Q: How does a binder grip a surface where small hydrophobic patches lie among charged side chains and exposed loop backbone? That is the problem at this site on a bacterial carboxymethylenebutenolidase, and the starting point is an 80-residue helical minibinder.

The target sequence is: MCDEFTQASEDANLARRGLSRRQFAAMGATIALASCSKSVEADGGSQVAERMVSITTPDGVADAFFVHPSEGAHPGIVMWPDIAGLREAKKIMARTLAAEGYAVLVVNQYYRGGPAPLLKSFAEWRTPEGQAKIAPLREQLTPAAITSDAGAYVAFLDGQREVDKGRRIGSNGYCMGGPFTVRTAAAVPDRVGAAASLHGGGLVTEEPDSPHRLLAKTEASYLFAIARNDDARDPQAKVELRKTADAAGRPAEIEVYQADHGWCVPDSPSWDPSEADKAWNRMLALFARL

The starting binder is: MTNRQMIIDPFHLWKDSLKLLLKYADPGSDVAKRGRALLKELKVFEIDVDKGKASSESILKILEKMREILLELMGGDYYE

A: It has to cover the nonpolar patches while leaving polar groups with a partner or with access to water. All the structures and binding effects discussed here are predictions, and none is a measurement. Each variant carries mutations in the binder and is compared with the reference, the best design up to that point.

Q: What do I8V and E80Q do? In helix 1, I8 touches target T30 and A34, with a backbone hydrogen bond to T30, while the terminal E80 rests on target I83.

A: The pair is computed to be neutral, so the reference stands. The binder shifts, V8 meets target I92 and P266, and Q80 stays on I83. Binder D77 gains a salt bridge to target R233, perhaps offset by packing lost elsewhere.

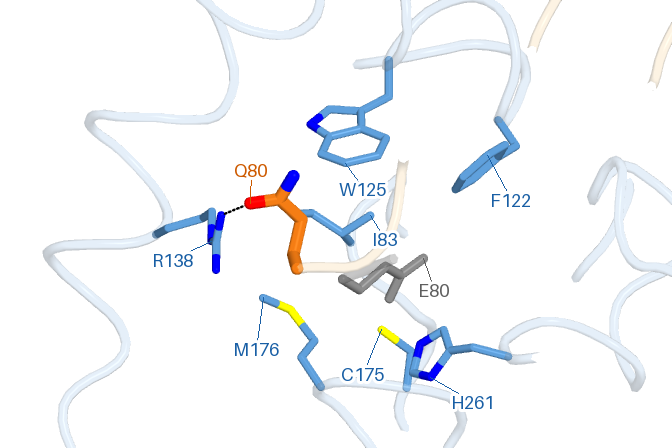
E80Q near target I83, W125 and H261, with the old side chain gray, the new one orange and target residues blue. Only one of the repeated predictions is pictured each time, with dashes for its possible hydrogen bonds; the description keeps to bonds found in a majority of the models.

Q: And A54L with E80I? A54 lies in a loop with no stable target contact, and E80 again starts on target I83.

A: Predicted binding is essentially unchanged, and neither is kept. L54 finds no lasting partner, and I80 only grazes target I83, W125, C175 and H261, so the added hydrophobic surface probably stays largely unburied.

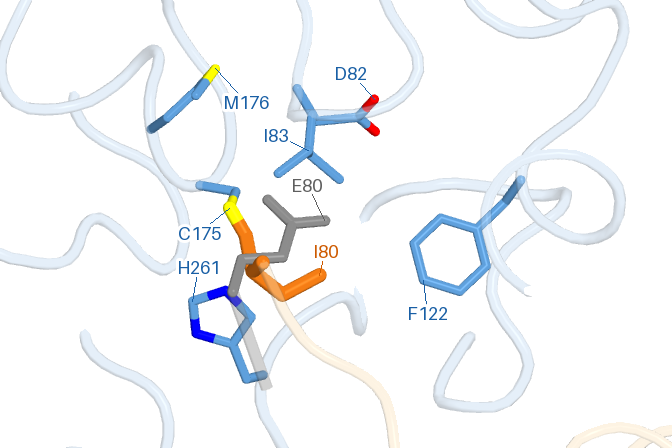
E80I near target I83, C175 and H261.

Q: What about D9Y and L20H in helix 1? D9 brushes target T30 and I92, and L20 lies against target A123, E124 and T127.

A: This variant is computed to be strongly unfavorable and is dropped. No reliable bound arrangement emerges, so there are no new contacts to interpret. Tyrosine may crowd the interface, or polar histidine may replace leucine's packing poorly.

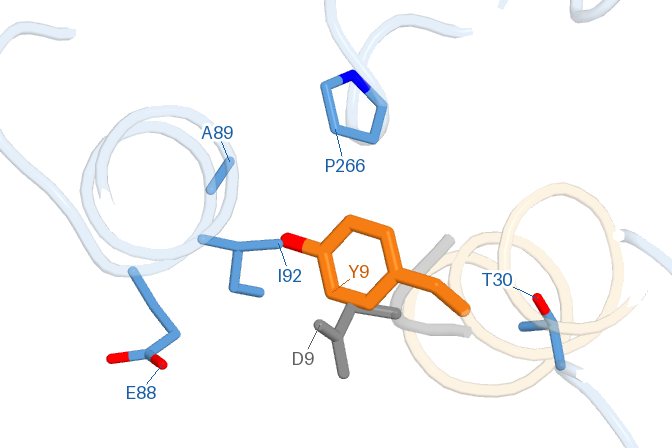
D9Y, with the variant overlaid on the reference pose, near target T30, I92 and P266.

Q: What happens with S17L alone? This helix 1 serine lightly touches target S121 and A123.

A: The computed effect is strongly unfavorable, so serine stays. The binder cannot be placed with confidence. A plausible inference is that the helix runs too close to the target here to accommodate leucine.

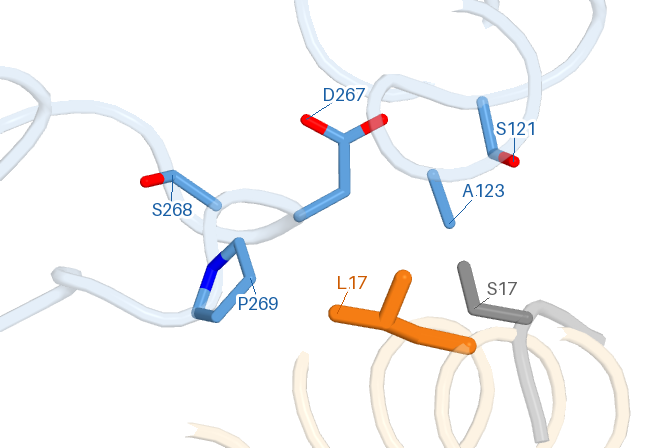
S17L near target S121, A123 and D267.

Q: How do R4Y and Q5H fare? Early in helix 1, R4 makes a backbone hydrogen bond to target T30, and Q5 skims target I92 and T96.

A: They are computed to be favorable, and the variant becomes the reference. In a shifted pose, Y4 lies against target T96, W271, A276 and W280, with hydrogen bonds involving backbone to C264 and D277. H5 touches target P273 and hydrogen-bonds to D277. Rings bearing polar groups seem to suit this mixed surface, though neither mutation can be credited alone.

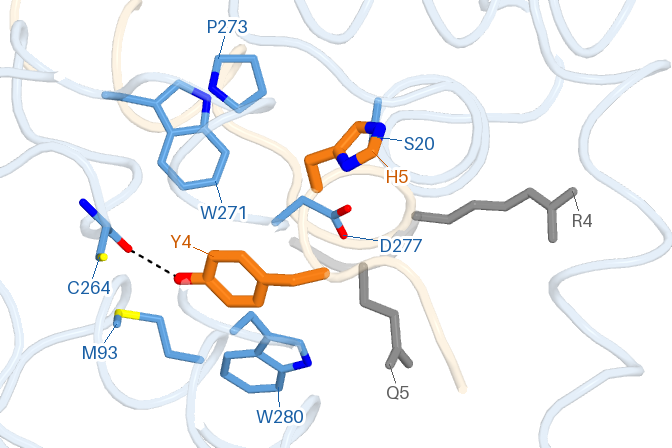
R4Y and Q5H near target W271, D277 and W280, with the old binder overlaid on the new pose.

Q: What does Y78F do? In the binder's tail, Y78 leans on target F122 and R126.

A: It is computed to be neutral and is not carried forward. The pose moves, and F78 retains only a glancing contact with R126, suggesting that the hydroxyl and the lost packing contribute little.

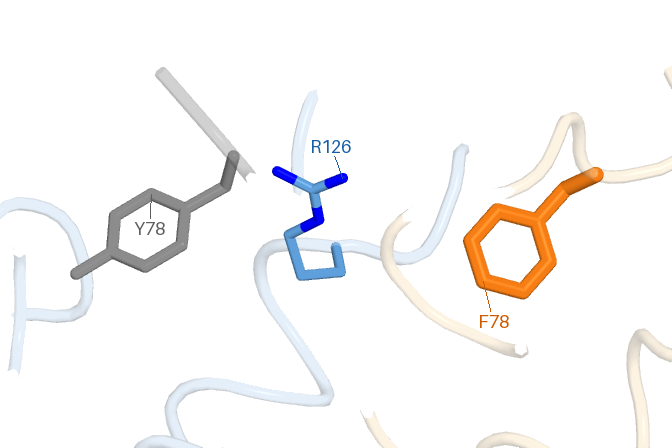
Y78F beside target R126, with the old binder overlaid on the new pose.

Q: And E80Q by itself? In this reference, E80 has no persistent target contact.

A: The prediction hardly changes, and the reference holds. Q80 also lacks a steady partner, which probably explains why removing the charge matters so little.

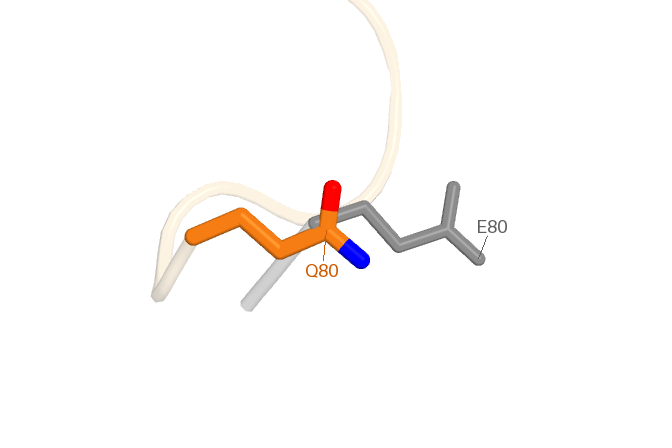
E80Q, with no target residue near enough to draw.

Q: What about D9N with L13F? In helix 1, D9 now has no regular partner, while L13 sits against target A89, I92, P266 and D267.

A: Together they are computed to be strongly favorable, and both join Y4 and H5 in the reference. N9 touches target I92, and F13 keeps leucine's partners while reaching target E88. As the pose adjusts, binder W14 adds packing against target S268 and P269 and a hydrogen bond to the S268 backbone. The larger ring may fill the space better, and losing a negative charge may help near an acidic surface, but the two effects are not separated.

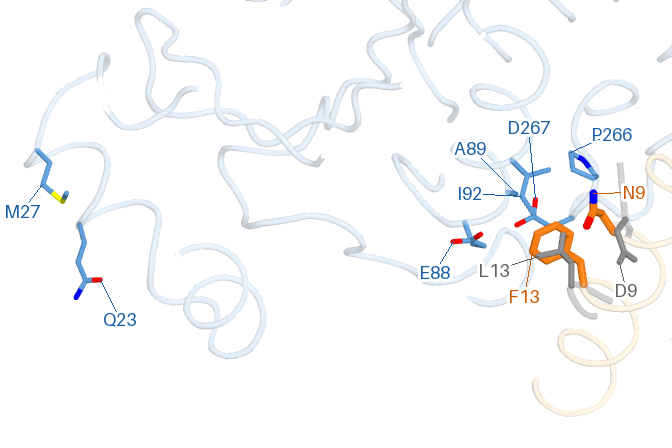
L13F and D9N near target E88, A89, I92, P266 and D267.

Q: What follows from R67H and D77F? From helix 3, R67 touches target P269 and hydrogen-bonds to the backbone of P269 and W271. In the tail, D77 just reaches target R126.

A: The combination is computed to be strongly unfavorable and is discarded. H67 keeps only the bond to P269, F77 finds no stable contact, and binder P10 and W14 lose some packing. Histidine probably lacks arginine's reach along this loop, though an exposed phenylalanine could also cost something.

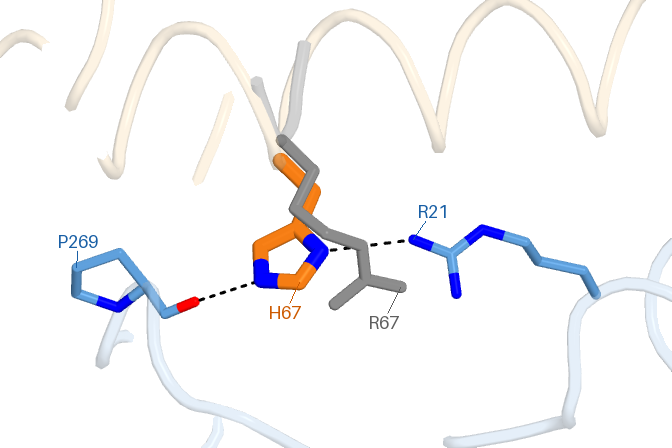
R67H near target R21 and P269, with the old binder overlaid on the new pose.

Q: How about L70M and Y79R? L70 in helix 3 contacts target P269, and Y79 in the tail contacts target H261.

A: That pairing is computed to be unfavorable, leaving the reference in place. M70 still meets P269, while R79 touches H261 and lies against target R233. Repulsion between the arginines may outweigh the contacts that binder E80 gains in the shifted pose, although methionine could share the blame.

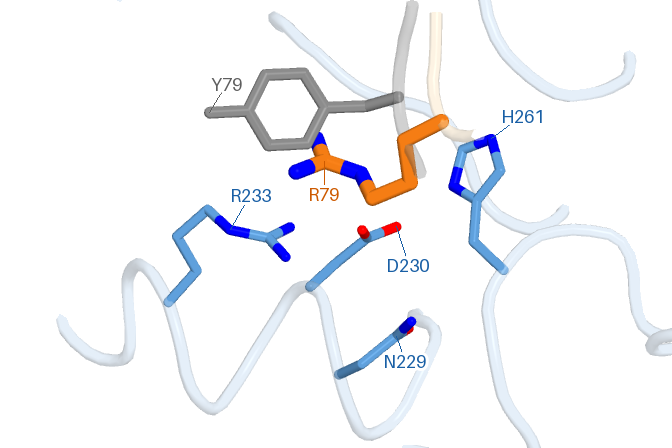
Y79R near target N229, D230, R233 and H261.

Q: What does P10V do? P10, in helix 1, sits against target P266 and W271.

A: This mutation is computed to be favorable and enters the reference. V10 keeps the same partners, while binder T2 gains packing against target W271 and hydrogen bonds to target D277. Valine restores the backbone NH that proline lacks, which may steady the helix and help position the N-terminus.

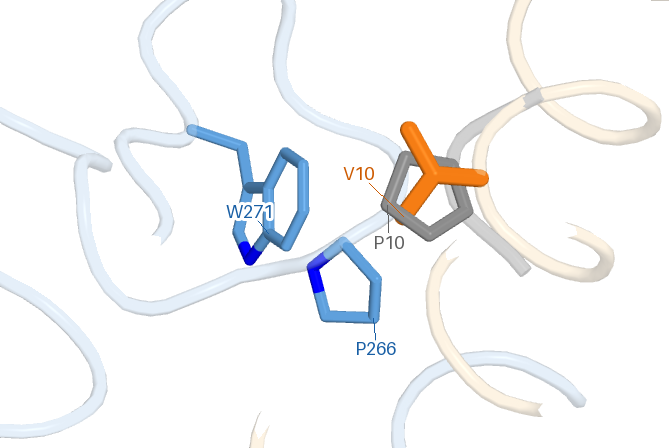
P10V beside target P266 and W271.

Q: And H5N with E80H? By now H5 only brushes target D43, while E80 forms a salt bridge with target R138.

A: The computed result is neutral, and neither is adopted. N5 has no steady partner, and H80 grazes target R233. The salt bridge is lost with little net effect, perhaps because a mobile chain end holds it only loosely.

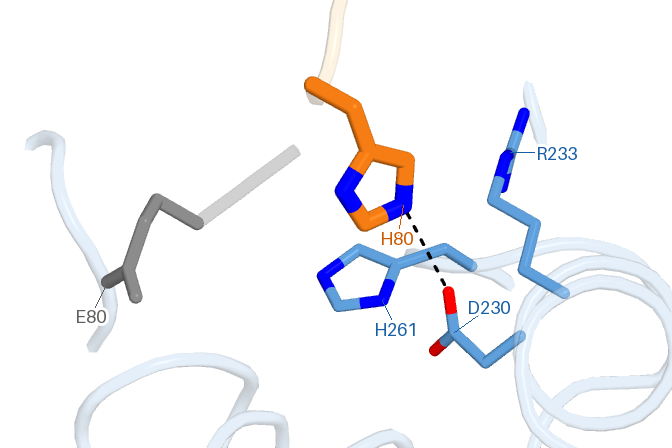
E80H near target D230, R233 and H261, with the old binder overlaid on the new pose.

Q: What about S17I and Y79E? S17 lightly contacts target A123 and D267, and Y79 now lies against target R233 and hydrogen-bonds to it.

A: These are computed to be strongly unfavorable, so both are left behind. I17 packs against A123 and D267, but the pose shifts and binder W14, L71 and M74 lose contacts. E79 scarcely reaches R233 despite its opposite charge. Bulk at position 17 may displace neighboring side chains, consistent with S17L, though losing the tyrosine may also matter.

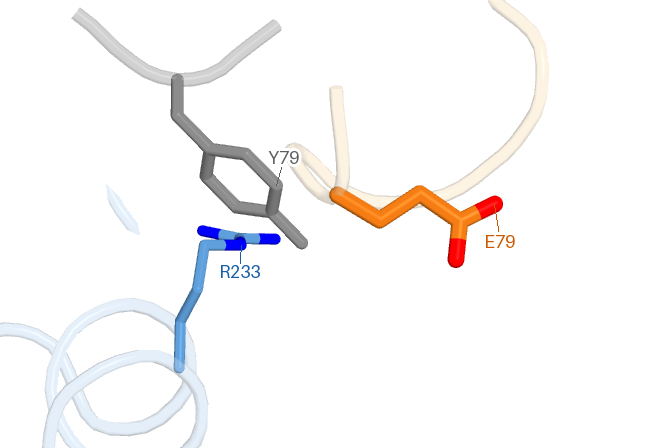
Y79E beside target R233, with the old binder overlaid on the new pose.

Q: How do F13R and W14L fare in helix 1? F13 touches target E88, A89, I92, P266 and D267. W14 covers target D267, S268, P269 and W271 and hydrogen-bonds to the backbone of P266 and S268.

A: The variant is computed to be unfavorable, and the reference stays. R13 retains only E88 and D267, while L14 retains D267 and P269 without the hydrogen bonds. New packing from helix 3 apparently cannot make up for losing both aromatic rings.

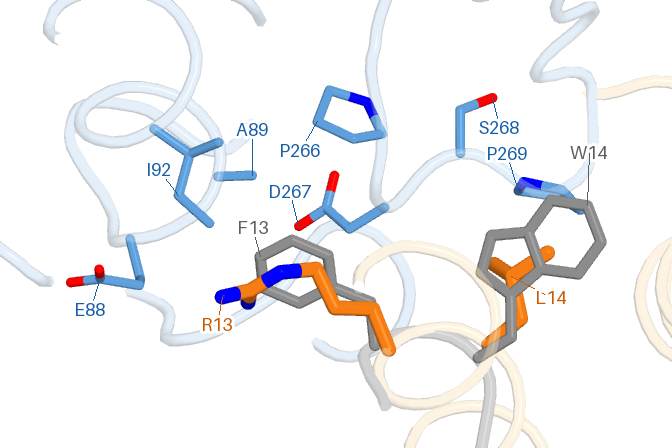
W14L and F13R near target E88, I92, P266, D267 and P269.

Q: Which design is best overall?

A: The one carrying R4Y, Q5H, D9N, P10V and L13F. It is computed to be strongly favorable relative to the start, with a confidently predicted interface.

Its sequence is: MTNYHMIINVFHFWKDSLKLLLKYADPGSDVAKRGRALLKELKVFEIDVDKGKASSESILKILEKMREILLELMGGDYYE

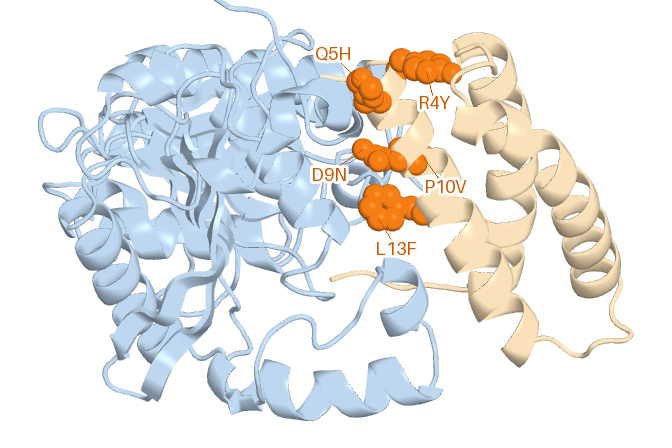
The whole final complex, with the target pale blue, the binder pale orange and side chains that differ from the start as orange spheres.

Q: What does this target want from a binder?

A: The predictions favor a close fit around the target loop from P266 to W271 and the neighboring A89 and I92. Binder helix 1 supplies it with valine rather than proline at 10, aromatic F13 alongside neutral N9, and W14, which both packs and hydrogen-bonds. From helix 3, the long R67 reaches that loop's backbone while hydrophobic L70, L71 and M74 cover target P269. Binder L20, L21 and Y24 extend the interface over the target stretch from A123 to E129.

Binder Y4 and H5 are favored as a pair, but neither holds a firm contact in the final model, so those contacts do not explain their value. The tail tolerates the substitutions tried at 78 and 80. The predictions argue most directly against bulky hydrophobic side chains at 17. With less certainty, since the mutations come in pairs, they also disfavor tyrosine at 9, histidine at 20 or 67, a charge at 79, and removing the rings at 13 and 14.